The binder covered a mixed surface on the 3'-5' exonuclease domain of Psychromonas ingrahamii ribonuclease D: a largely hydrophobic helix face, flanked by a strand and a nonpolar loop, with acidic residues around the rim. All structures and binding effects described here were computed, and none was measured experimentally.

Target sequence: EIITTTAQLHDFIATLDGSPISLDTEFVRTRTYAANLGLLQISQNTQITLIDPIAVGDLSSFWQAIDNKNIILHASSEDLEIIRDHKGDLNFTLFDTQIACSFLNMGASLGYAKMVETLEAVIVDKGESRTDWCARPLSEKQINYAGVDVLYLQPCLEKLQQQLE

Starting minibinder, 94 residues: SSEAERRMYEELISILEKIIKNLKKIIEEGDEEAKKETKELLKKLKRIILKSDSPDQLKDAQKAQQINDNFERGNYEKAREVAQELKQIFEEQL

A model of the two together, with the target as the first chain:
Amino acid sequence: EIITTTAQLHDFIATLDGSPISLDTEFVRTRTYAANLGLLQISQNTQITLIDPIAVGDLSSFWQAIDNKNIILHASSEDLEIIRDHKGDLNFTLFDTQIACSFLNMGASLGYAKMVETLEAVIVDKGESRTDWCARPLSEKQINYAGVDVLYLQPCLEKLQQQLE
Amino acid sequence: SSEAERRMYEELISILEKIIKNLKKIIEEGDEEAKKETKELLKKLKRIILKSDSPDQLKDAQKAQQINDNFERGNYEKAREVAQELKQIFEEQL
């Protein structure tokens, strides 16, 4: 479930297809506001994968694997900043579910948890967002929180797109 | 507690049995009332799983969402297969 080696990363990349990829990041900012990437969460076809960037070290093969893909994020500005810093570019198509919610008058800055409650009828836990994502080992609560943060992006986007049509 | 956990798994299994039965009706008859009921049962299933303190919460939530997404896409045979798998996983907890 959590990728911690380069070999595991390559095996995971081999499973990716052309379907949209849901992404989220967890990070810690230093006093200089630089972001230290602590966790990368991916979902495709309702299969969740977590990548430990600290343990793997070199994520270049993953960054290349998302080139030209359709990427789903929620409230993407900080995530895109981190991705650009680590990947070097944003060579993919972005679908931001918060922006889609804004176009549907569901709120100008609707949070992920509220979007999911509205569209998928579940209540998601908000409690781990400010933990130390660079500390190891990650707790079960951190892992569950991070996985849930990508689980509902694609089904929410599908419902949002239906309402925009 | 152990008794609360048993009651939770019994409820989850009961919900999945109803979903599986309804999916059969949808496949064989196109039953629209079964579709409406299945949608509500899937919401309840997902809510119970996310409230649990189970170490398997994420894996269970993932499978529940797989059932939901296949159902929403009209892939009723696949939705039934995953529902049967999740039901068996919960039965092993009893």

Binder helix 2 lay along the target's E120–V122 stretch, while helix 3 spanned target T46–I48 and the helix bearing G147, L151 and Y152. Each mutation was made on the template, meaning the best design so far, and compared with it.

## Design 1: L58Y

L58Y, in helix 3, improved predicted binding and was carried forward. Leucine had rested against target I48 and G147. Tyrosine kept both, reached I143 and N144, and hydrogen-bonded to N144 through its backbone, suggesting that the larger ring filled this site better.

Nearby, binder L50 met target V148, binder P55 met target E140, and the backbone of binder S54 bonded to target N144. These gains apparently outweighed the loss of binder Q62's contacts with target T46 and Q47, and of binder K46's bond to the target E120 backbone.

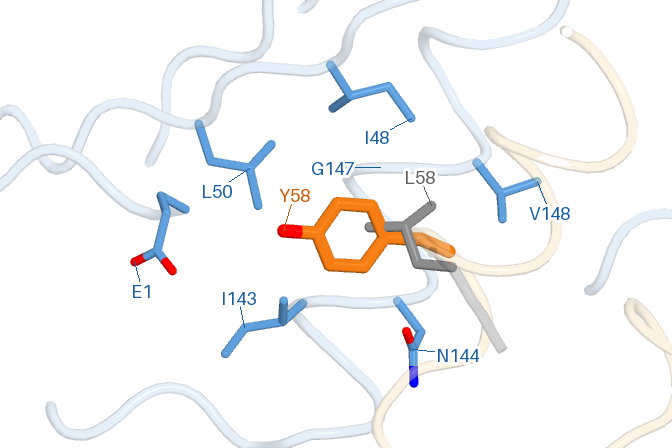
L58Y near target I48, I143, N144 and G147, with the old side chain gray, the new one orange and target residues blue. Here and below, any dashes link polar atoms that lie close in one sampled model; the description keeps to bonds found in a majority of the models.

## Design 2: Q65M

With Q65M in helix 3, predicted binding was greatly reduced. Methionine touched target T46, L151 and Y152 just as glutamine had, but binder K46 lost its hold on target E120 and V122. The partly polar site may have suited an amide better, though the local contacts did not explain so large a drop.

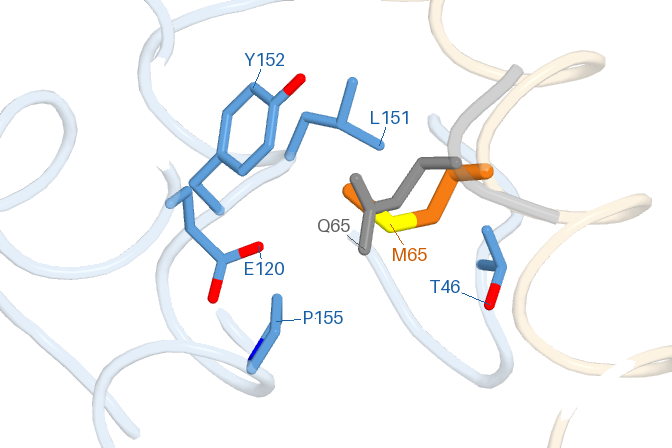
Q65M among target T46, E120, L151, Y152 and P155.

## Design 3: Y58T

Y58T underperformed the template by a wide margin in silico. The binder could no longer be placed reliably, so no new contacts could be assigned. A short, branched threonine probably could not span the space between target I48 and I143 as tyrosine had.

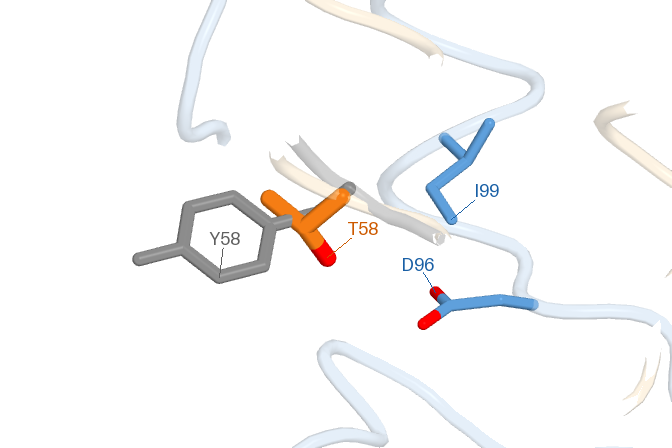
Y58T, with the old binder laid onto the new pose and target D96 and I99 drawn.

## Design 4: R47N

R47N, in helix 2, greatly improved predicted binding and joined L58Y in the template. Arginine had bonded to the backbone of target A121 and leaned on V122. Asparagine gave up the V122 contact and bonded to the backbones of both A121 and I123. Its short amide, able to donate and accept hydrogen bonds, plausibly matched the loop's exposed main chain with less flexibility to lose.

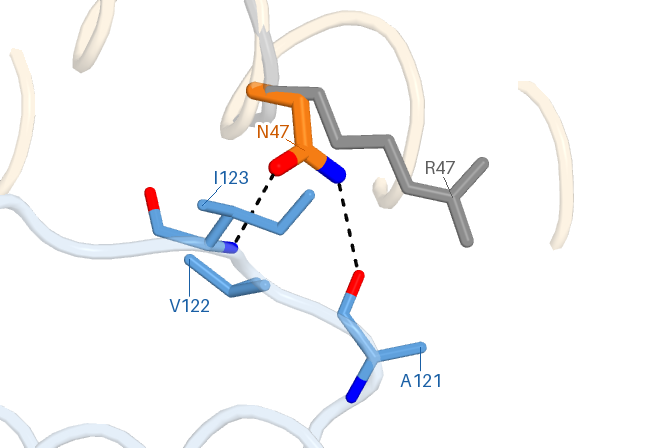
R47N beside target A121, V122 and I123.

## Design 5: N68T

The helix 3 mutation N68T slightly outperformed the template in silico and was kept. Neither residue made a persistent contact with the target, so the interface offered no explanation for the small gain.

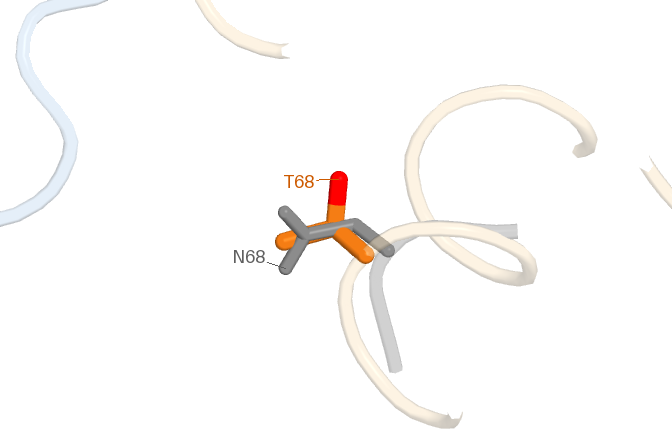
N68T, with no target residue close enough to be drawn.

## Design 6: K46R

Predicted binding was essentially unchanged by K46R in helix 2, and the template remained R47N/L58Y/N68T. Lysine by now touched only target V122, and arginine added a salt bridge to target E120. Binder E72 also came near E120, and repulsion between the two acids may have offset any benefit.

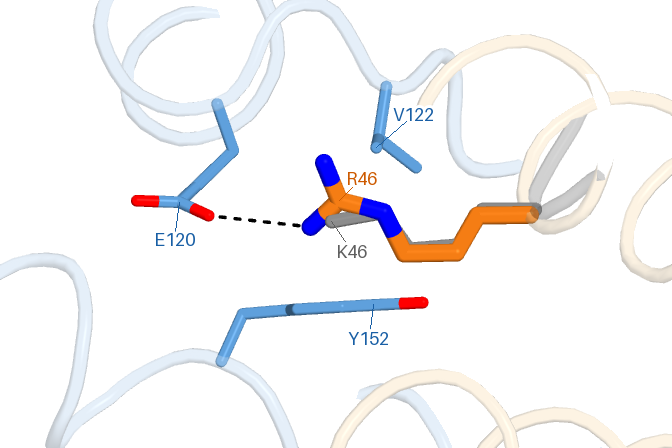
K46R near target E120, V122 and Y152.

## Design 7: L50F

L50F, in binder helix 2, reduced predicted binding. Phenylalanine retained leucine's hydrophobic partners, target V122, V148 and Y152, and added V124. Elsewhere, binder Q57 and Y58 lost packing against target N144 and L50, respectively, and formed hydrogen bonds to target K126 and the E1 backbone. The bulkier ring may have shifted helix 3 out of its closer fit.

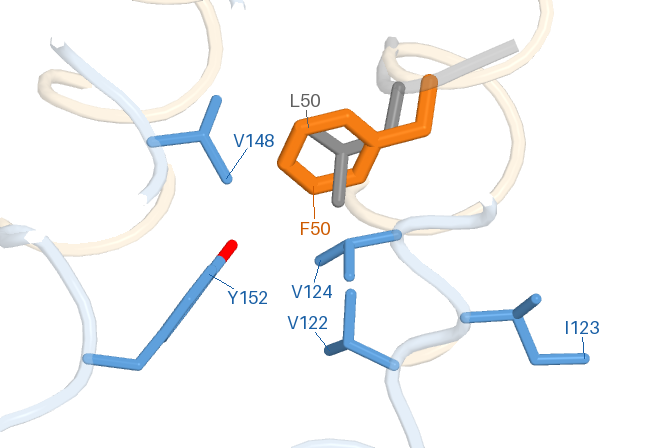
L50F among target V122, V124, V148 and Y152.

## Design 8: L50M

L50M left predicted binding about the same and was not adopted. Methionine kept only target V148 of leucine's partners, and binder Y58 lost touch with target L50. A flexible aliphatic chain seemed easier to accommodate here than a rigid ring, despite its sparser contacts.

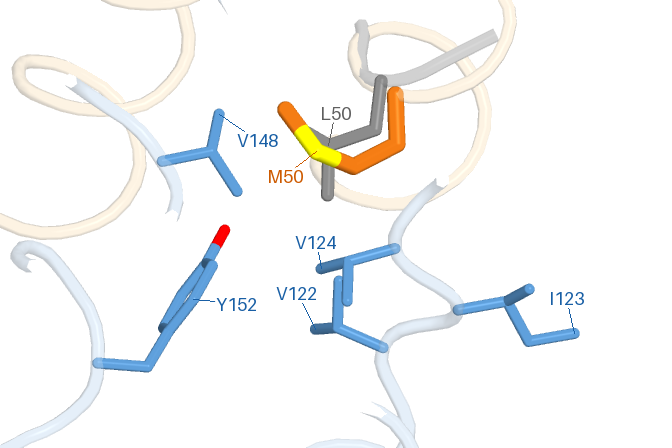
L50M near target V122, V148 and Y152.

## Design 9: Y58L

The reversion Y58L underperformed in silico. Leucine touched target I48, N144, G147 and V148, but lacked tyrosine's reach to target L50 and I143 and its backbone bond to N144. The contacts that binder L50, S54 and P55 had gained with tyrosine also disappeared, suggesting that the ring helped seat the surrounding segment.

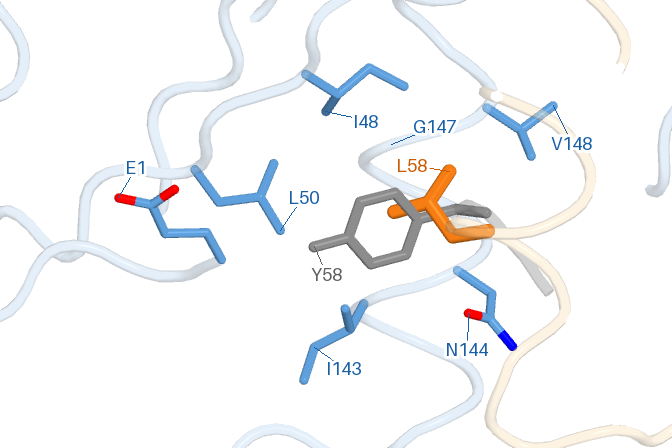
Y58L among target I48, L50, I143, N144, G147 and V148.

## Design 10: A61Y

Predicted binding was sharply reduced by A61Y in helix 3. Alanine had only grazed target L151 and Y152, and with tyrosine no dependable binding geometry emerged. The light contact probably reflected a tight gap between helices, with too little room for a ring.

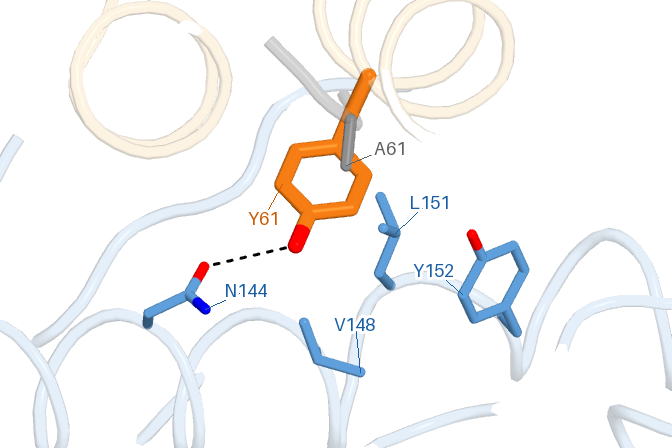
A61Y with target N144, V148, L151 and Y152.

## Design 11: K59N

K59N, also in helix 3, reduced predicted binding. Lysine had brushed target E1, whereas asparagine found no lasting partner. Binder Y58 also traded its contact with target L50 for a bond to the E1 backbone. Losing a positive charge near a glutamate may have mattered, but such faint contact left the cause uncertain.

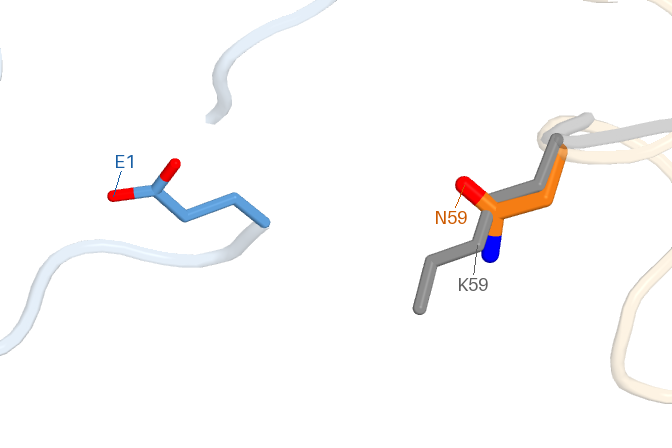
K59N near target E1.

## Design 12: Y58H

The Y58H design strongly underperformed the template in silico. Histidine hydrogen-bonded to target E1 and N144 and still lay against N144, but lost target I48, L50, I143 and G147. New contacts from binder K59 to target E1 and binder Q62 to target Q47 did not compensate. The site appeared to need broad hydrophobic coverage that a smaller, more polar ring could not supply.

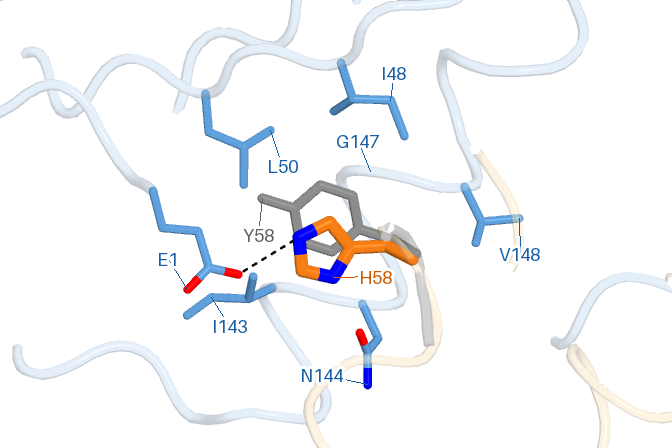
Y58H with target E1, I48, L50, I143, N144 and G147.

## Design 13: R73H

With R73H, farther along helix 3, predicted binding was effectively unchanged, and arginine stayed in the template. A hydrogen bond replaced the salt bridge to target E158, suggesting that a polar contact sufficed at this edge of the interface.

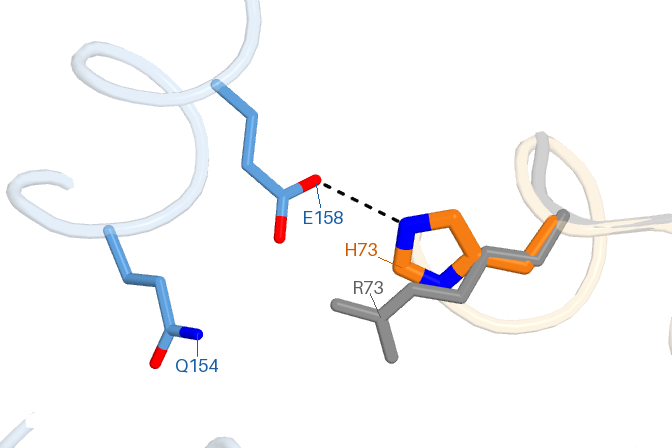
R73H beside target Q154 and E158.

## Design 14: K46A

K46A performed on a par with the template in silico and was not carried forward. Alanine still touched target V122. Since lysine, arginine and alanine fared alike, neither length nor positive charge seemed important at this position.

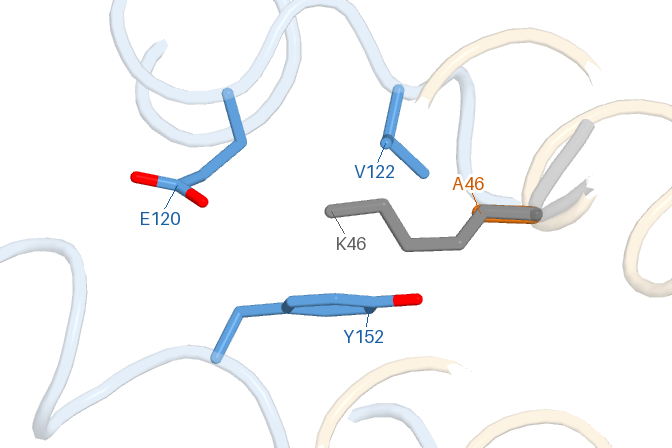
K46A near target E120, V122 and Y152.

## Design 15: Q66R

Q66R, in helix 3, made no appreciable difference to predicted binding, so glutamine was retained. Arginine preserved the packing against target T46 and the bond to its backbone, and added a hydrogen bond to target Q47. That bond may have been worth little in competition with water, or been offset as binder E72 approached target E120.

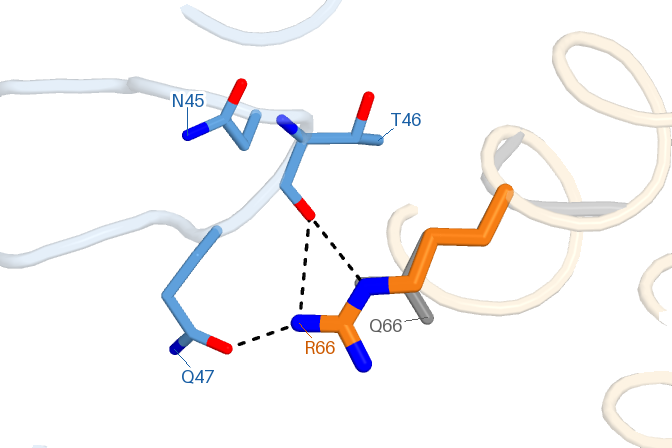
Q66R beside target N45, T46 and Q47.

## Design 16: R73Y

Predicted binding stayed about level with R73Y, which was not kept. Like histidine, tyrosine exchanged the salt bridge with target E158 for a hydrogen bond. In both designs binder K59 settled against target E1 and binder Y58 lost target L50, with no evident net cost.

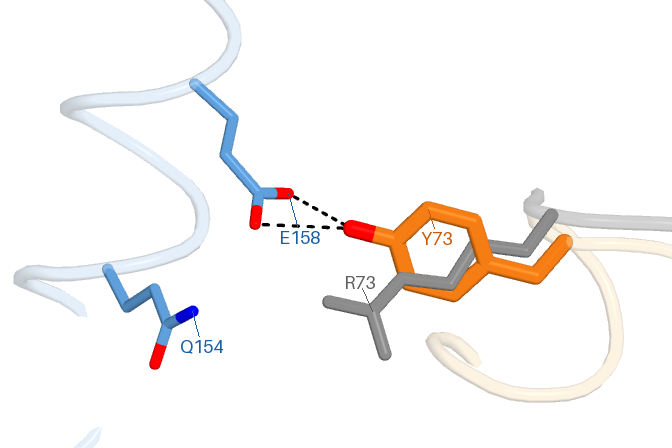
R73Y beside target Q154 and E158.

## Design 17: P55H

P55H, in the loop between binder helices 2 and 3, left predicted binding roughly unchanged and was not adopted. Histidine lay against target E140 as proline had and added a hydrogen bond to it. Any gain may have been balanced by the loss of proline's rigidity.

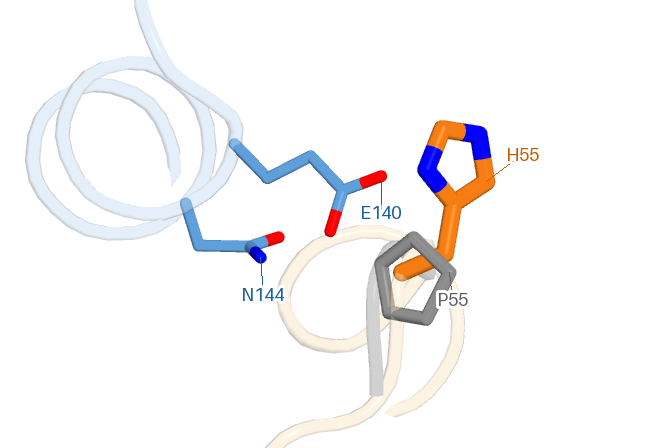
P55H near target E140 and N144.

## The resulting design

The best design was R47N/L58Y/N68T, which far outperformed the starting binder in silico and had a confidently predicted interface.

Final sequence: SSEAERRMYEELISILEKIIKNLKKIIEEGDEEAKKETKELLKKLKNIILKSDSPDQYKDAQKAQQITDNFERGNYEKAREVAQELKQIFEEQL

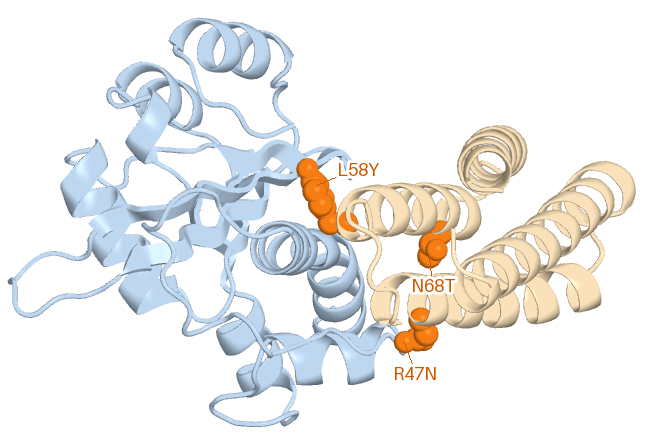
The whole final complex, with the target pale blue, the binder pale orange and the R47N/L58Y/N68T side chains as orange spheres.

## What this target wants from a binder

The predictions favored tyrosine at binder position 58, covering target I48, I143, N144 and G147, and asparagine at 47, bonding to the backbone of target A121 and I123. They preferred leucine or methionine to phenylalanine at binder position 50, against the hydrophobic patch around target V148. Along binder helix 3 they favored lysine at 59, a small residue at 61, glutamine at 65 and, slightly, threonine at 68. Binder Q62, D69 and E72 made polar contacts with target I48, T46 and K159, respectively, but were never varied.

Binder positions 46, 55, 66 and 73 tolerated the mutations tried, and extra polar contacts there brought no predicted gain. The changes to avoid most, by these predictions, were a smaller polar residue at 58, a bulky ring at 61 and methionine in place of the amide at 65.